A small patch of exposed grease surrounded by polar groups is an awkward thing to bind: the grease must be covered without leaving the neighboring hydrogen-bond donors and acceptors stranded. This was the problem posed by a site on the DUF4174 domain-containing protein from Marinomonas. A helix displayed leucine and valine among threonine, histidine and glutamine, and beside it lay strands and loops rich in small side chains. The binder was a nanobody of 114 residues.

Target sequence: MKMLYQAILFSLLWSLSVQASGLPTLSDLSRFRWENRLVLIDNDKNHTETLTWLVQKNAEVNGRDILWFILHQDSVATNYSGKITSDFASQVRQIYRIGQSQMLLIGKDGGVKSRLDQVDLQAIFTEIDAMPMRRREMRD

Starting nanobody: QVQLVESGGGLVQVGGSLRLSCVVSGSTLGGVLLGWYRQAPGKRREMVADILNENSPLYAGSVKGRFTISRDNAKKTSYLQMNNVKPEDTGVYYCRLLPPPEYWGQGTQVTVSS

Predicted starting complex, target first:
Amino acid sequence: MKMLYQAILFSLLWSLSVQASGLPTLSDLSRFRWENRLVLIDNDKNHTETLTWLVQKNAEVNGRDILWFILHQDSVATNYSGKITSDFASQVRQIYRIGQSQMLLIGKDGGVKSRLDQVDLQAIFTEIDAMPMRRREMRD
Amino acid sequence: QVQLVESGGGLVQVGGSLRLSCVVSGSTLGGVLLGWYRQAPGKRREMVADILNENSPLYAGSVKGRFTISRDNAKKTSYLQMNNVKPEDTGVYYCRLLPPPEYWGQGTQVTVSS
Repeated sequence: MKMLYQAILFSLLWSLSVQASGLPTLSDLSRFRWENRLVLIDNDKNHTETLTWLVQKNAEVNGRDILWFILHQDSVATNYSGKITSDFASQVRQIYRIGQSQMLLIGKDGGVKSRLDQVDLQAIFTEIDAMPMRRREMRD
Repeated sequence: QVQLVESGGGLVQVGGSLRLSCVVSGSTLGGVLLGWYRQAPGKRREMVADILNENSPLYAGSVKGRFTISRDNAKKTSYLQMNNVKPEDTGVYYCRLLPPPEYWGQGTQVTVSS
């Protein structure tokens, strides 16, 4: 079974299938408390550049348990493998009051930890790495 | 080495349909961003569609609702289904693959005639 050893990035079997078909449809972000850090980006003008950077940093993103969501008008780009409801972007904007070109970090406790007026993933990584919960995780 | 080869371009009438394909060799597609970009004469290359996974494609506003990006990782192929084409869709269409480094195909010409 190649996926048991080499497909950690792409679990060949059921873990990829589960991500594609078995994951719950998201309408909000509350289910990720104590599981993931969330990065929200409202970035209508630069979404391609932002998406490119997030993909280039995929190892660093995954290592910090980050789920990211780029809001582009009514569309959402994300590393979440399940489906997103049609009202997801509007719900997230309402709940977190994210402004255009802003980037938010939401900690595993559900609290907003940082709100930037520009996309700066390095600043977000630095802030995460200073958190006590992150230090405990890095011992893995 | 990674190579991207586009195909399916050609002449299409306004309101018609065309399907572009991009075959990737030298790489697996798991966890990589696939995209389609286009360039009209005298203009900058612009994004048409990007797809990281099948559930979250992104589209340029000018093509949303008319174009569909998809991927078949087993065949190492990206597709762009172009429906209800318009004269402004004329240009050279390029396939893009990202993981680092970034890779581009040679392009395929799409010409929309009235």

Residues are numbered sequentially along each chain, without an antibody numbering scheme. Every structure and every shift in binding described here was computed, and none was checked by measurement.

At the outset, the nanobody's CDR1, CDR3 and parts of its framework met the target helix, while CDR2 reached across to the strands and loops. Each round made one or two swaps in the parent, meaning the best design up to that point.

Round 1 combined L58Q in CDR2 with L98Y in CDR3. L58 had rested on target A77, and L98 on target T52, V55 and Q56. As a variant of the parent, the pair was predicted to be a weaker binder, and it was dropped. No reliable pose emerged. Making one leucine polar or the other bulkier could have spoiled the fit, but the two effects could not be separated.

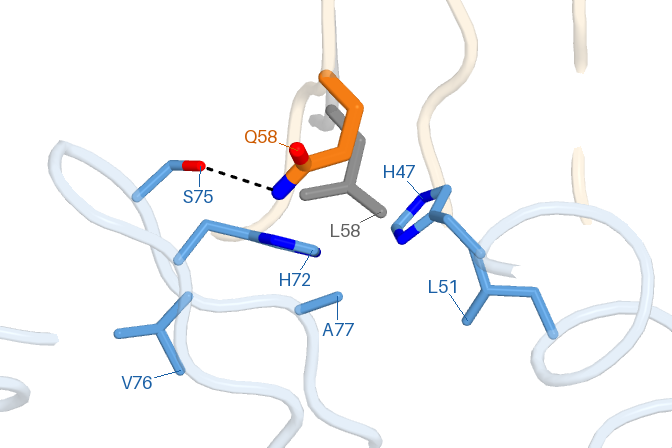
L58Q near target L51, S75, V76 and A77, with the old side chain gray, the new one orange and target residues blue, as in all the close-ups. Each close-up shows one of several predicted models, with close polar atoms joined by dashes; the text goes by what most predictions agree on, which may be fewer bonds.

Round 2 tried L33M in CDR1, where leucine touched target L51 and V55, and L52Y in CDR2, where leucine touched target V55 and W68. With both in place, the target was predicted to be engaged about as well as by the parent, which stayed. M33 kept the same partners, Y52 added target N79, and binder L58 picked up target S75. The new side chains apparently covered the hydrophobic patch without doing the job any better.

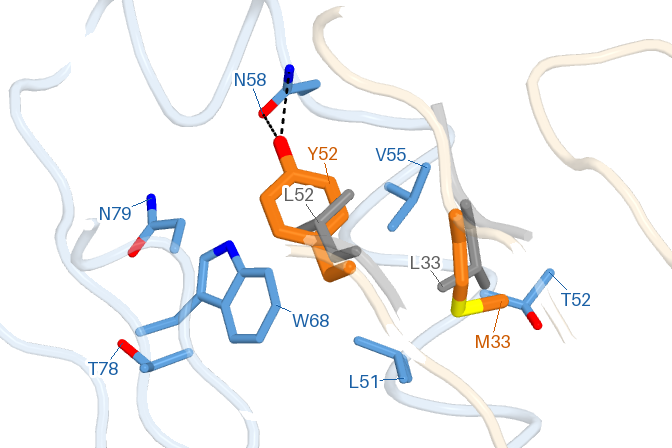
L52Y and L33M beside target L51, V55, W68 and N79.

Round 3 brought two aromatics into CDR2, D50F and S56W. D50 had lain against target L51, and S56 against target A77. This form of the binder was expected to grip the target less tightly, and was set aside. It could not be placed with confidence, perhaps because one or both rings needed more room than the interface offered.

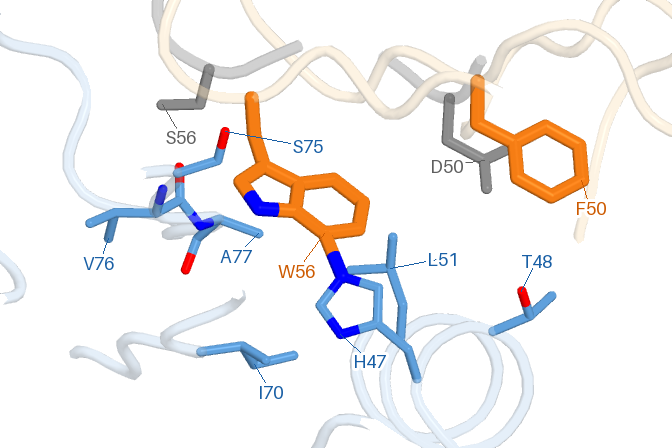
S56W and D50F with target H47, L51, V76 and A77.

Round 4 made the single swap L98R, replacing the leucine that lay across target T52, V55 and Q56. The computed effect on the binder's hold was a large tightening, and the variant became the parent. R98 both packed on target T52 and hydrogen-bonded to it, while binder R96 gave up its own bond to that threonine. Binder P99 settled on target Q56, and binder L58 on target S75. Arginine has a hydrocarbon stem ending in hydrogen-bond donors, a combination that probably suited threonine's methyl and hydroxyl better than leucine did.

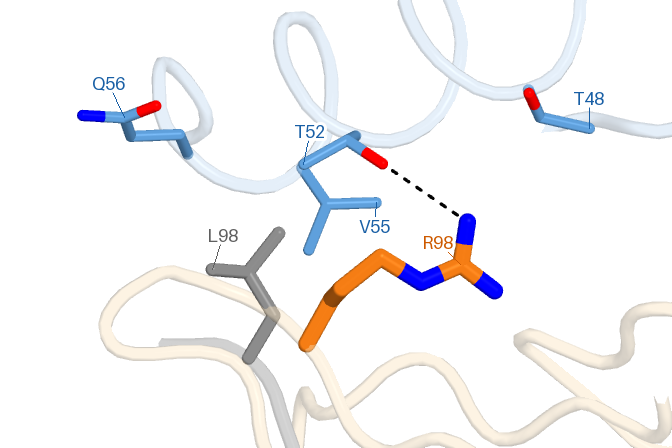
L98R alongside target T48, T52, V55 and Q56.

Round 5 paired N55Y in CDR2 with P100H in CDR3. N55 had hydrogen-bonded to the backbone of target S81 and leaned on G82 and K83, while P100 touched target Q56. Per the model, the pair probably enhanced recognition of the target, and both swaps were carried forward. Y55 lost the hydrogen bond but stayed on target G82 and K83, and H100 had no persistent partner. A flat ring may have fitted well over glycine and the lysine stem, though neither swap was tested alone.

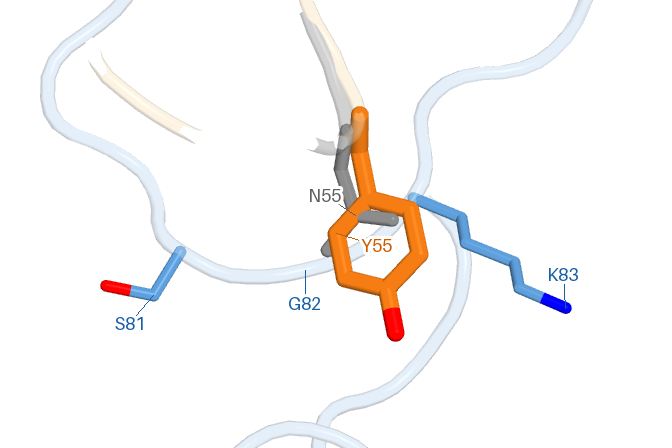
N55Y at the target loop of S81, G82 and K83.

Round 6 introduced P57S and L58S in CDR2. P57 had only grazed target S75 and V76, whereas L58 now lay along target S75, V76 and A77. With the serines swapped in, the binder ended up far weaker in the prediction, so the parent stood. No dependable pose was found. Losing leucine's nonpolar bulk, proline's stiffness, or both could have unsettled this stretch.

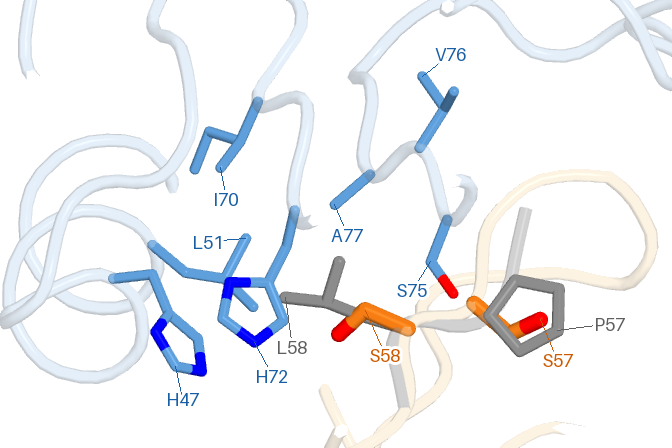
L58S and P57S, laid onto the parent's pose, near target S75, V76 and A77.

Round 7 tested S56I alone. The serine had only brushed target V76, A77, T78, G82 and I84. As a variant of the parent, S56I was a much weaker binder by prediction, and was discarded. Its placement on the target was uncertain. Light contact need not mean spare room: a branched side chain may have crowded the strand, as tryptophan might have in round 3.

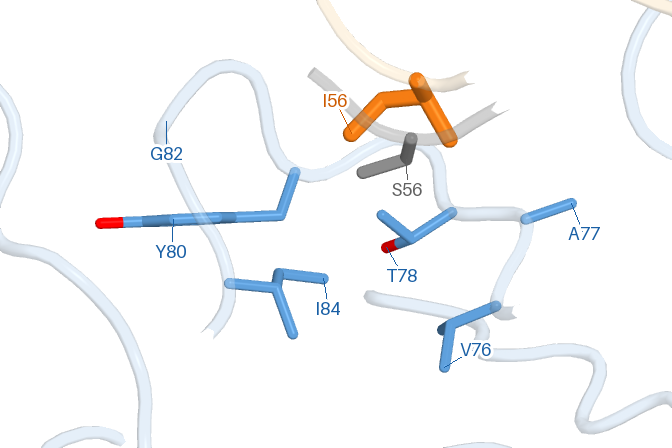
S56I, laid onto the parent's pose, among target V76, A77, T78, G82 and I84.

Round 8 joined L33I to Y55R. In this parent, L33 touched target L51, and Y55 covered target G82 and K83. With these swaps in place, the modelled engagement was far worse than the parent's, and neither was kept. I33 reached target L51 and V55. R55 lay on target S81 and G82, putting its positive charge close to that of K83, and binder N53 lost a hydrogen bond to the backbone of target Y80. Charge repulsion was a plausible culprit, although isoleucine could not be cleared.

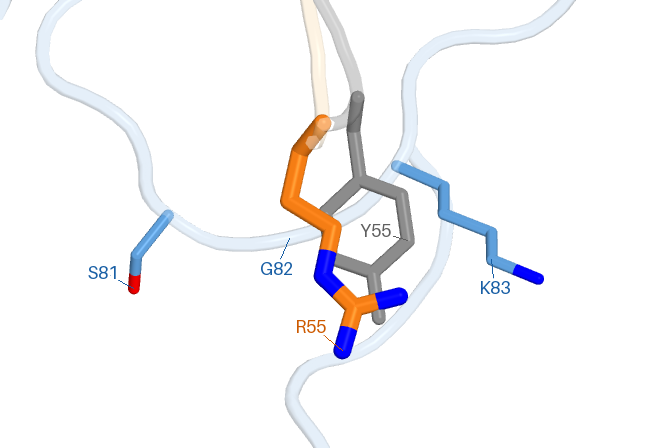
Y55R next to target S81, G82 and K83.

Round 9 combined L33V with P57I, replacing the leucine on target L51 and the proline that skimmed target S75 and V76. This form was predicted to grip the target more tightly, and it became the parent. V33 touched target L51 and V55, and I57 made a backbone-to-backbone hydrogen bond with target V76. Binder S56 bonded to the backbone of target T78, the backbone of binder Y59 to target S75, and binder R98 to the backbone of target T48. Binder N53 lost its bonds to the backbone at target T78 and Y80.

Proline lacks a backbone NH, so replacing it may have let CDR2 pair with the target strand. Serine had also supplied that NH in round 6, but there L58 was removed too. Valine's share of the gain remained unknown.

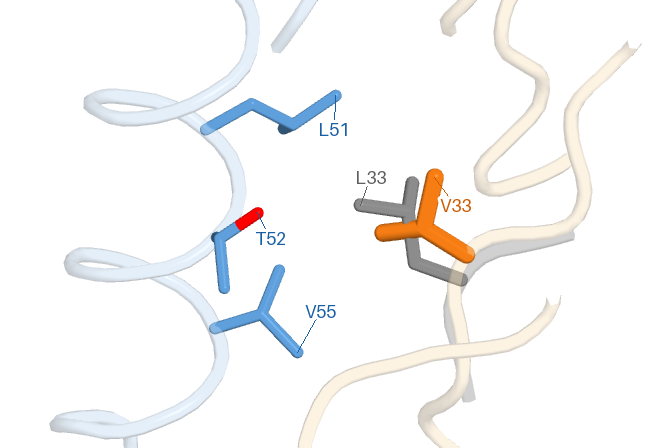
L33V facing target L51, T52 and V55.

Round 10 made the swap L58F, at the leucine lying along target S75, V76 and A77. The predicted effect was a far looser hold, and leucine stayed. F58 kept those partners and added target H47, L51, I70 and H72, while binder S56 came to rest on target A77. However, the backbone hydrogen bonds from binder I57 and Y59 vanished, as did the contact of binder D50 with target L51. The ring seemed to wedge CDR2 off the strand, at a cost that extra packing did not repay.

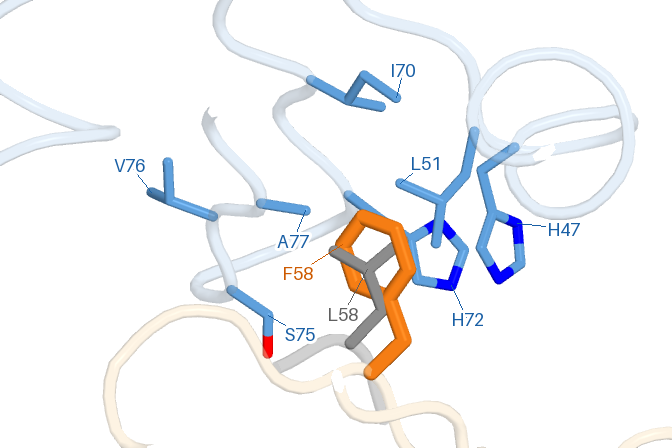
L58F amid target H47, L51, I70, H72, S75, V76 and A77.

Round 11 tried L58S by itself, at the same leucine on target S75, V76 and A77. According to the model, it probably impaired recognition severely, and it was not adopted. No convincing pose resulted. Serine presumably left empty the space between helix and strand that phenylalanine had overfilled.

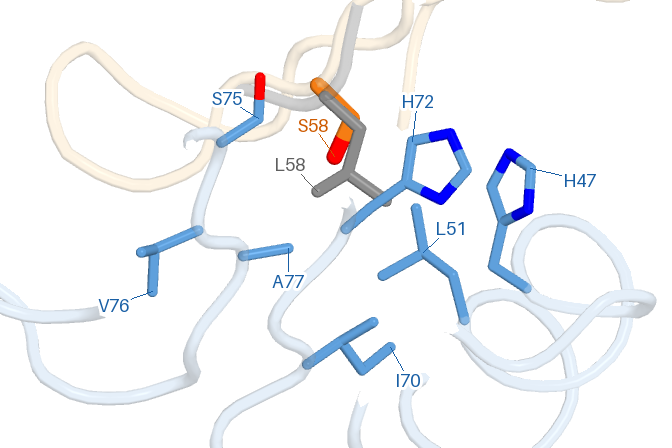
L58S, laid onto the parent's pose, with target L51, I70, S75, V76 and A77.

Round 12 turned to D50L, at the aspartate resting on target L51. Swapping in leucine left a much weaker predicted binder, so the parent was retained. The complex had no trustworthy arrangement. Leucine against leucine looked sensible, and the old contact did not explain the loss. Aspartate may have had a polar role, perhaps within the nanobody, that neither leucine nor phenylalanine could fill.

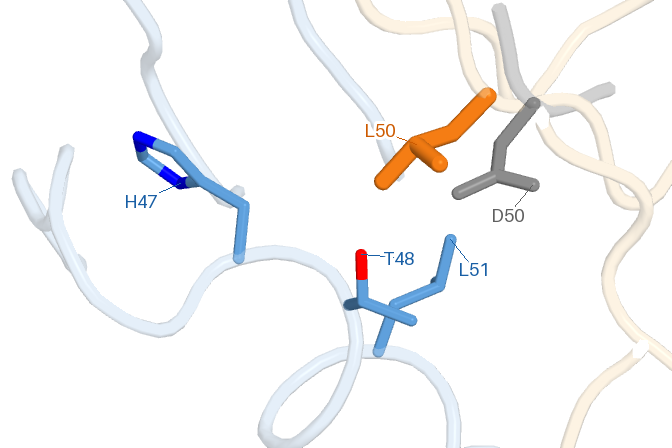
D50L near target H47, T48 and L51.

Round 13 paired S56G with L58I. S56 had hydrogen-bonded to the backbone of target T78, and L58 covered target S75, V76 and A77. As a variant of the parent, this was computed to be a far weaker binder, and it was abandoned. Its pose was unresolved. Glycine removed a hydroxyl and added flexibility, while isoleucine moved the branch point closer to the backbone. Either could have disturbed the strand pairing.

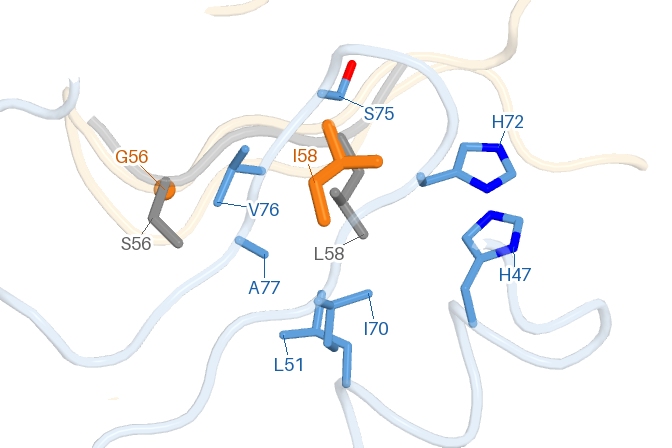
L58I and S56G, laid onto the parent's pose, by target S75, V76 and A77.

Round 14 combined Y59L in CDR2 with H100R in CDR3. Y59 bonded through its backbone to target S75, and H100 by now rested on target Q56. With the pair in place, predicted engagement was about equal to the parent's, and the parent remained. L59 kept the bond, as a backbone interaction allows. R100 packed on target Q56 and bonded to its backbone, and binder K64 formed a salt bridge with target D74. These additions may have gained little because water competes well for polar groups at an interface's edge.

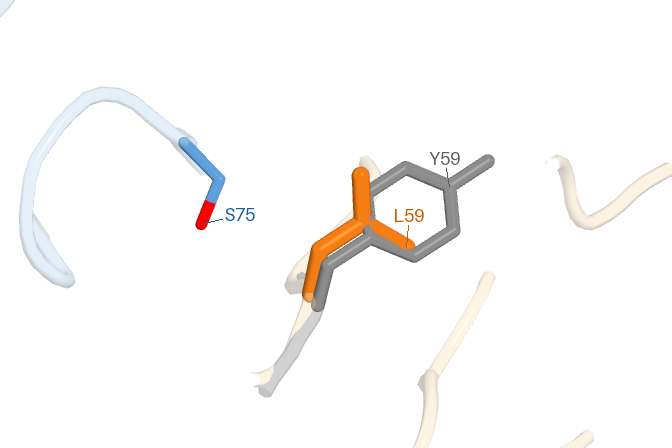
Y59L beside target S75.

Round 15 tested R98H. The arginine had packed on target T52 and hydrogen-bonded both to it and to the backbone of target T48. The histidine form was expected to grip far less tightly, and arginine was kept. H98 preserved only the bond to T52. Binder Y37 and D50 gained bonds to target T48, and binder L58 reached target H47, but binder V33 left target V55 and binder M47 left target T48. Histidine was probably too short to span both threonines, leaving the helix seated differently.

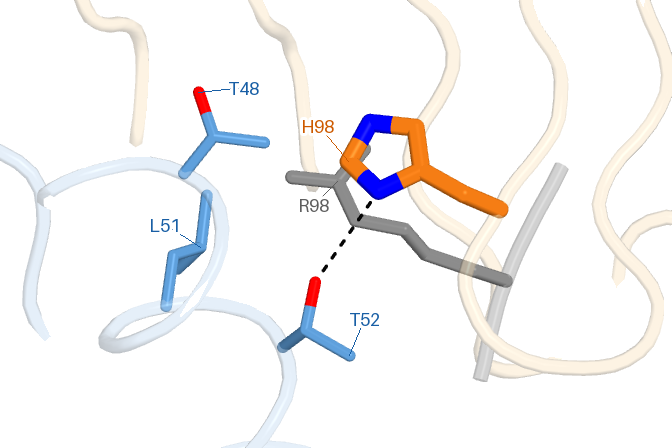
R98H against target T48, L51 and T52.

Round 16 made the CDR3 swaps R96F and R98K. R96 had only glancing contact with target T48, while R98 bridged target T48 and T52. The modelled hold became far looser, and the pair was rejected. No credible pose was obtained. Lysine kept the charge but lacked arginine's broad, flat array of donors, and phenylalanine at 96 may have done harm of its own.

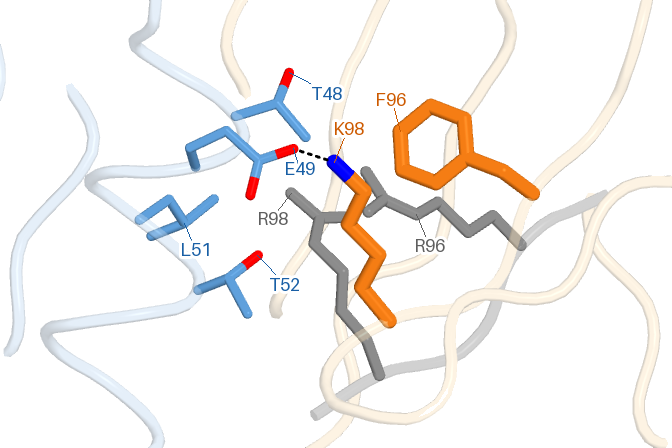
R98K and R96F with target T48, E49, L51 and T52.

Round 17 paired Y55Q with R98K, replacing the ring on target G82 and K83 and the arginine on target T48 and T52. Per the model, recognition probably suffered greatly, and the parent was unchanged. The binder again lacked a well-defined position. Sharing R98K with round 16 cast suspicion on lysine, though it was never isolated and the loss of the ring could also have mattered.

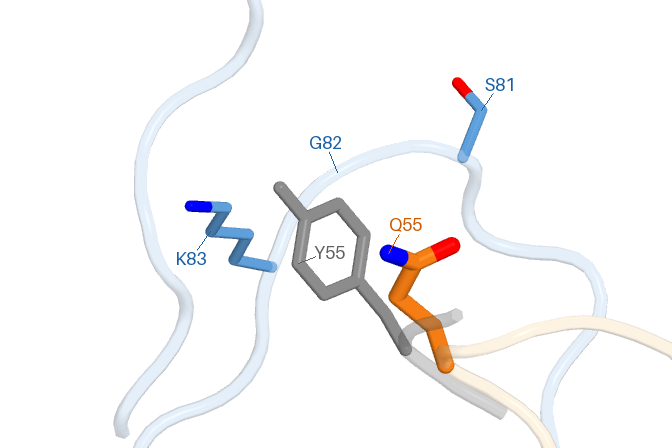
Y55Q by target S81, G82 and K83.

The best design overall was the one made in round 9, carrying L33V, N55Y, P57I, L98R and P100H. Its interface was modelled with confidence, and it was predicted to bind far better than the starting nanobody.

Final nanobody: QVQLVESGGGLVQVGGSLRLSCVVSGSTLGGVVLGWYRQAPGKRREMVADILNEYSILYAGSVKGRFTISRDNAKKTSYLQMNNVKPEDTGVYYCRLRPHPEYWGQGTQVTVSS

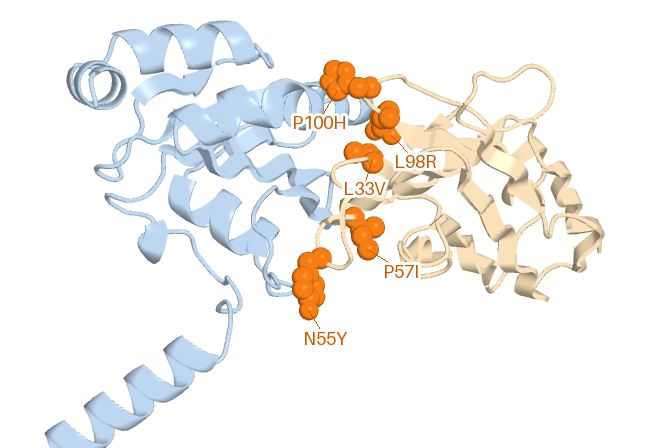
The whole final complex, with the target pale blue, the binder pale orange and side chains that differ from the start as orange spheres.

On the target helix, the predictions favored arginine at binder position 98, long enough to bond with both T48 and T52. They also favored nonpolar cover for target L51, V55 and W68, supplied by binder V33 and L52, with some latitude at those positions. Over target G82 and K83, the preferred design placed tyrosine at binder position 55.

Along the target strand from S75 to T78, the predictions favored a close fit with CDR2: a small hydroxyl side chain at binder position 56, a residue such as isoleucine with a free backbone NH at 57, and leucine at 58. Binder positions 59 and 100 appeared more forgiving.

They argued against making binder D50 hydrophobic, enlarging S56, shrinking or enlarging L58, replacing R98 with histidine or probably lysine, and placing a positive charge beside target K83. Above all, they favored side chains sized to preserve the backbone pairing over larger ones that merely touched more of the target.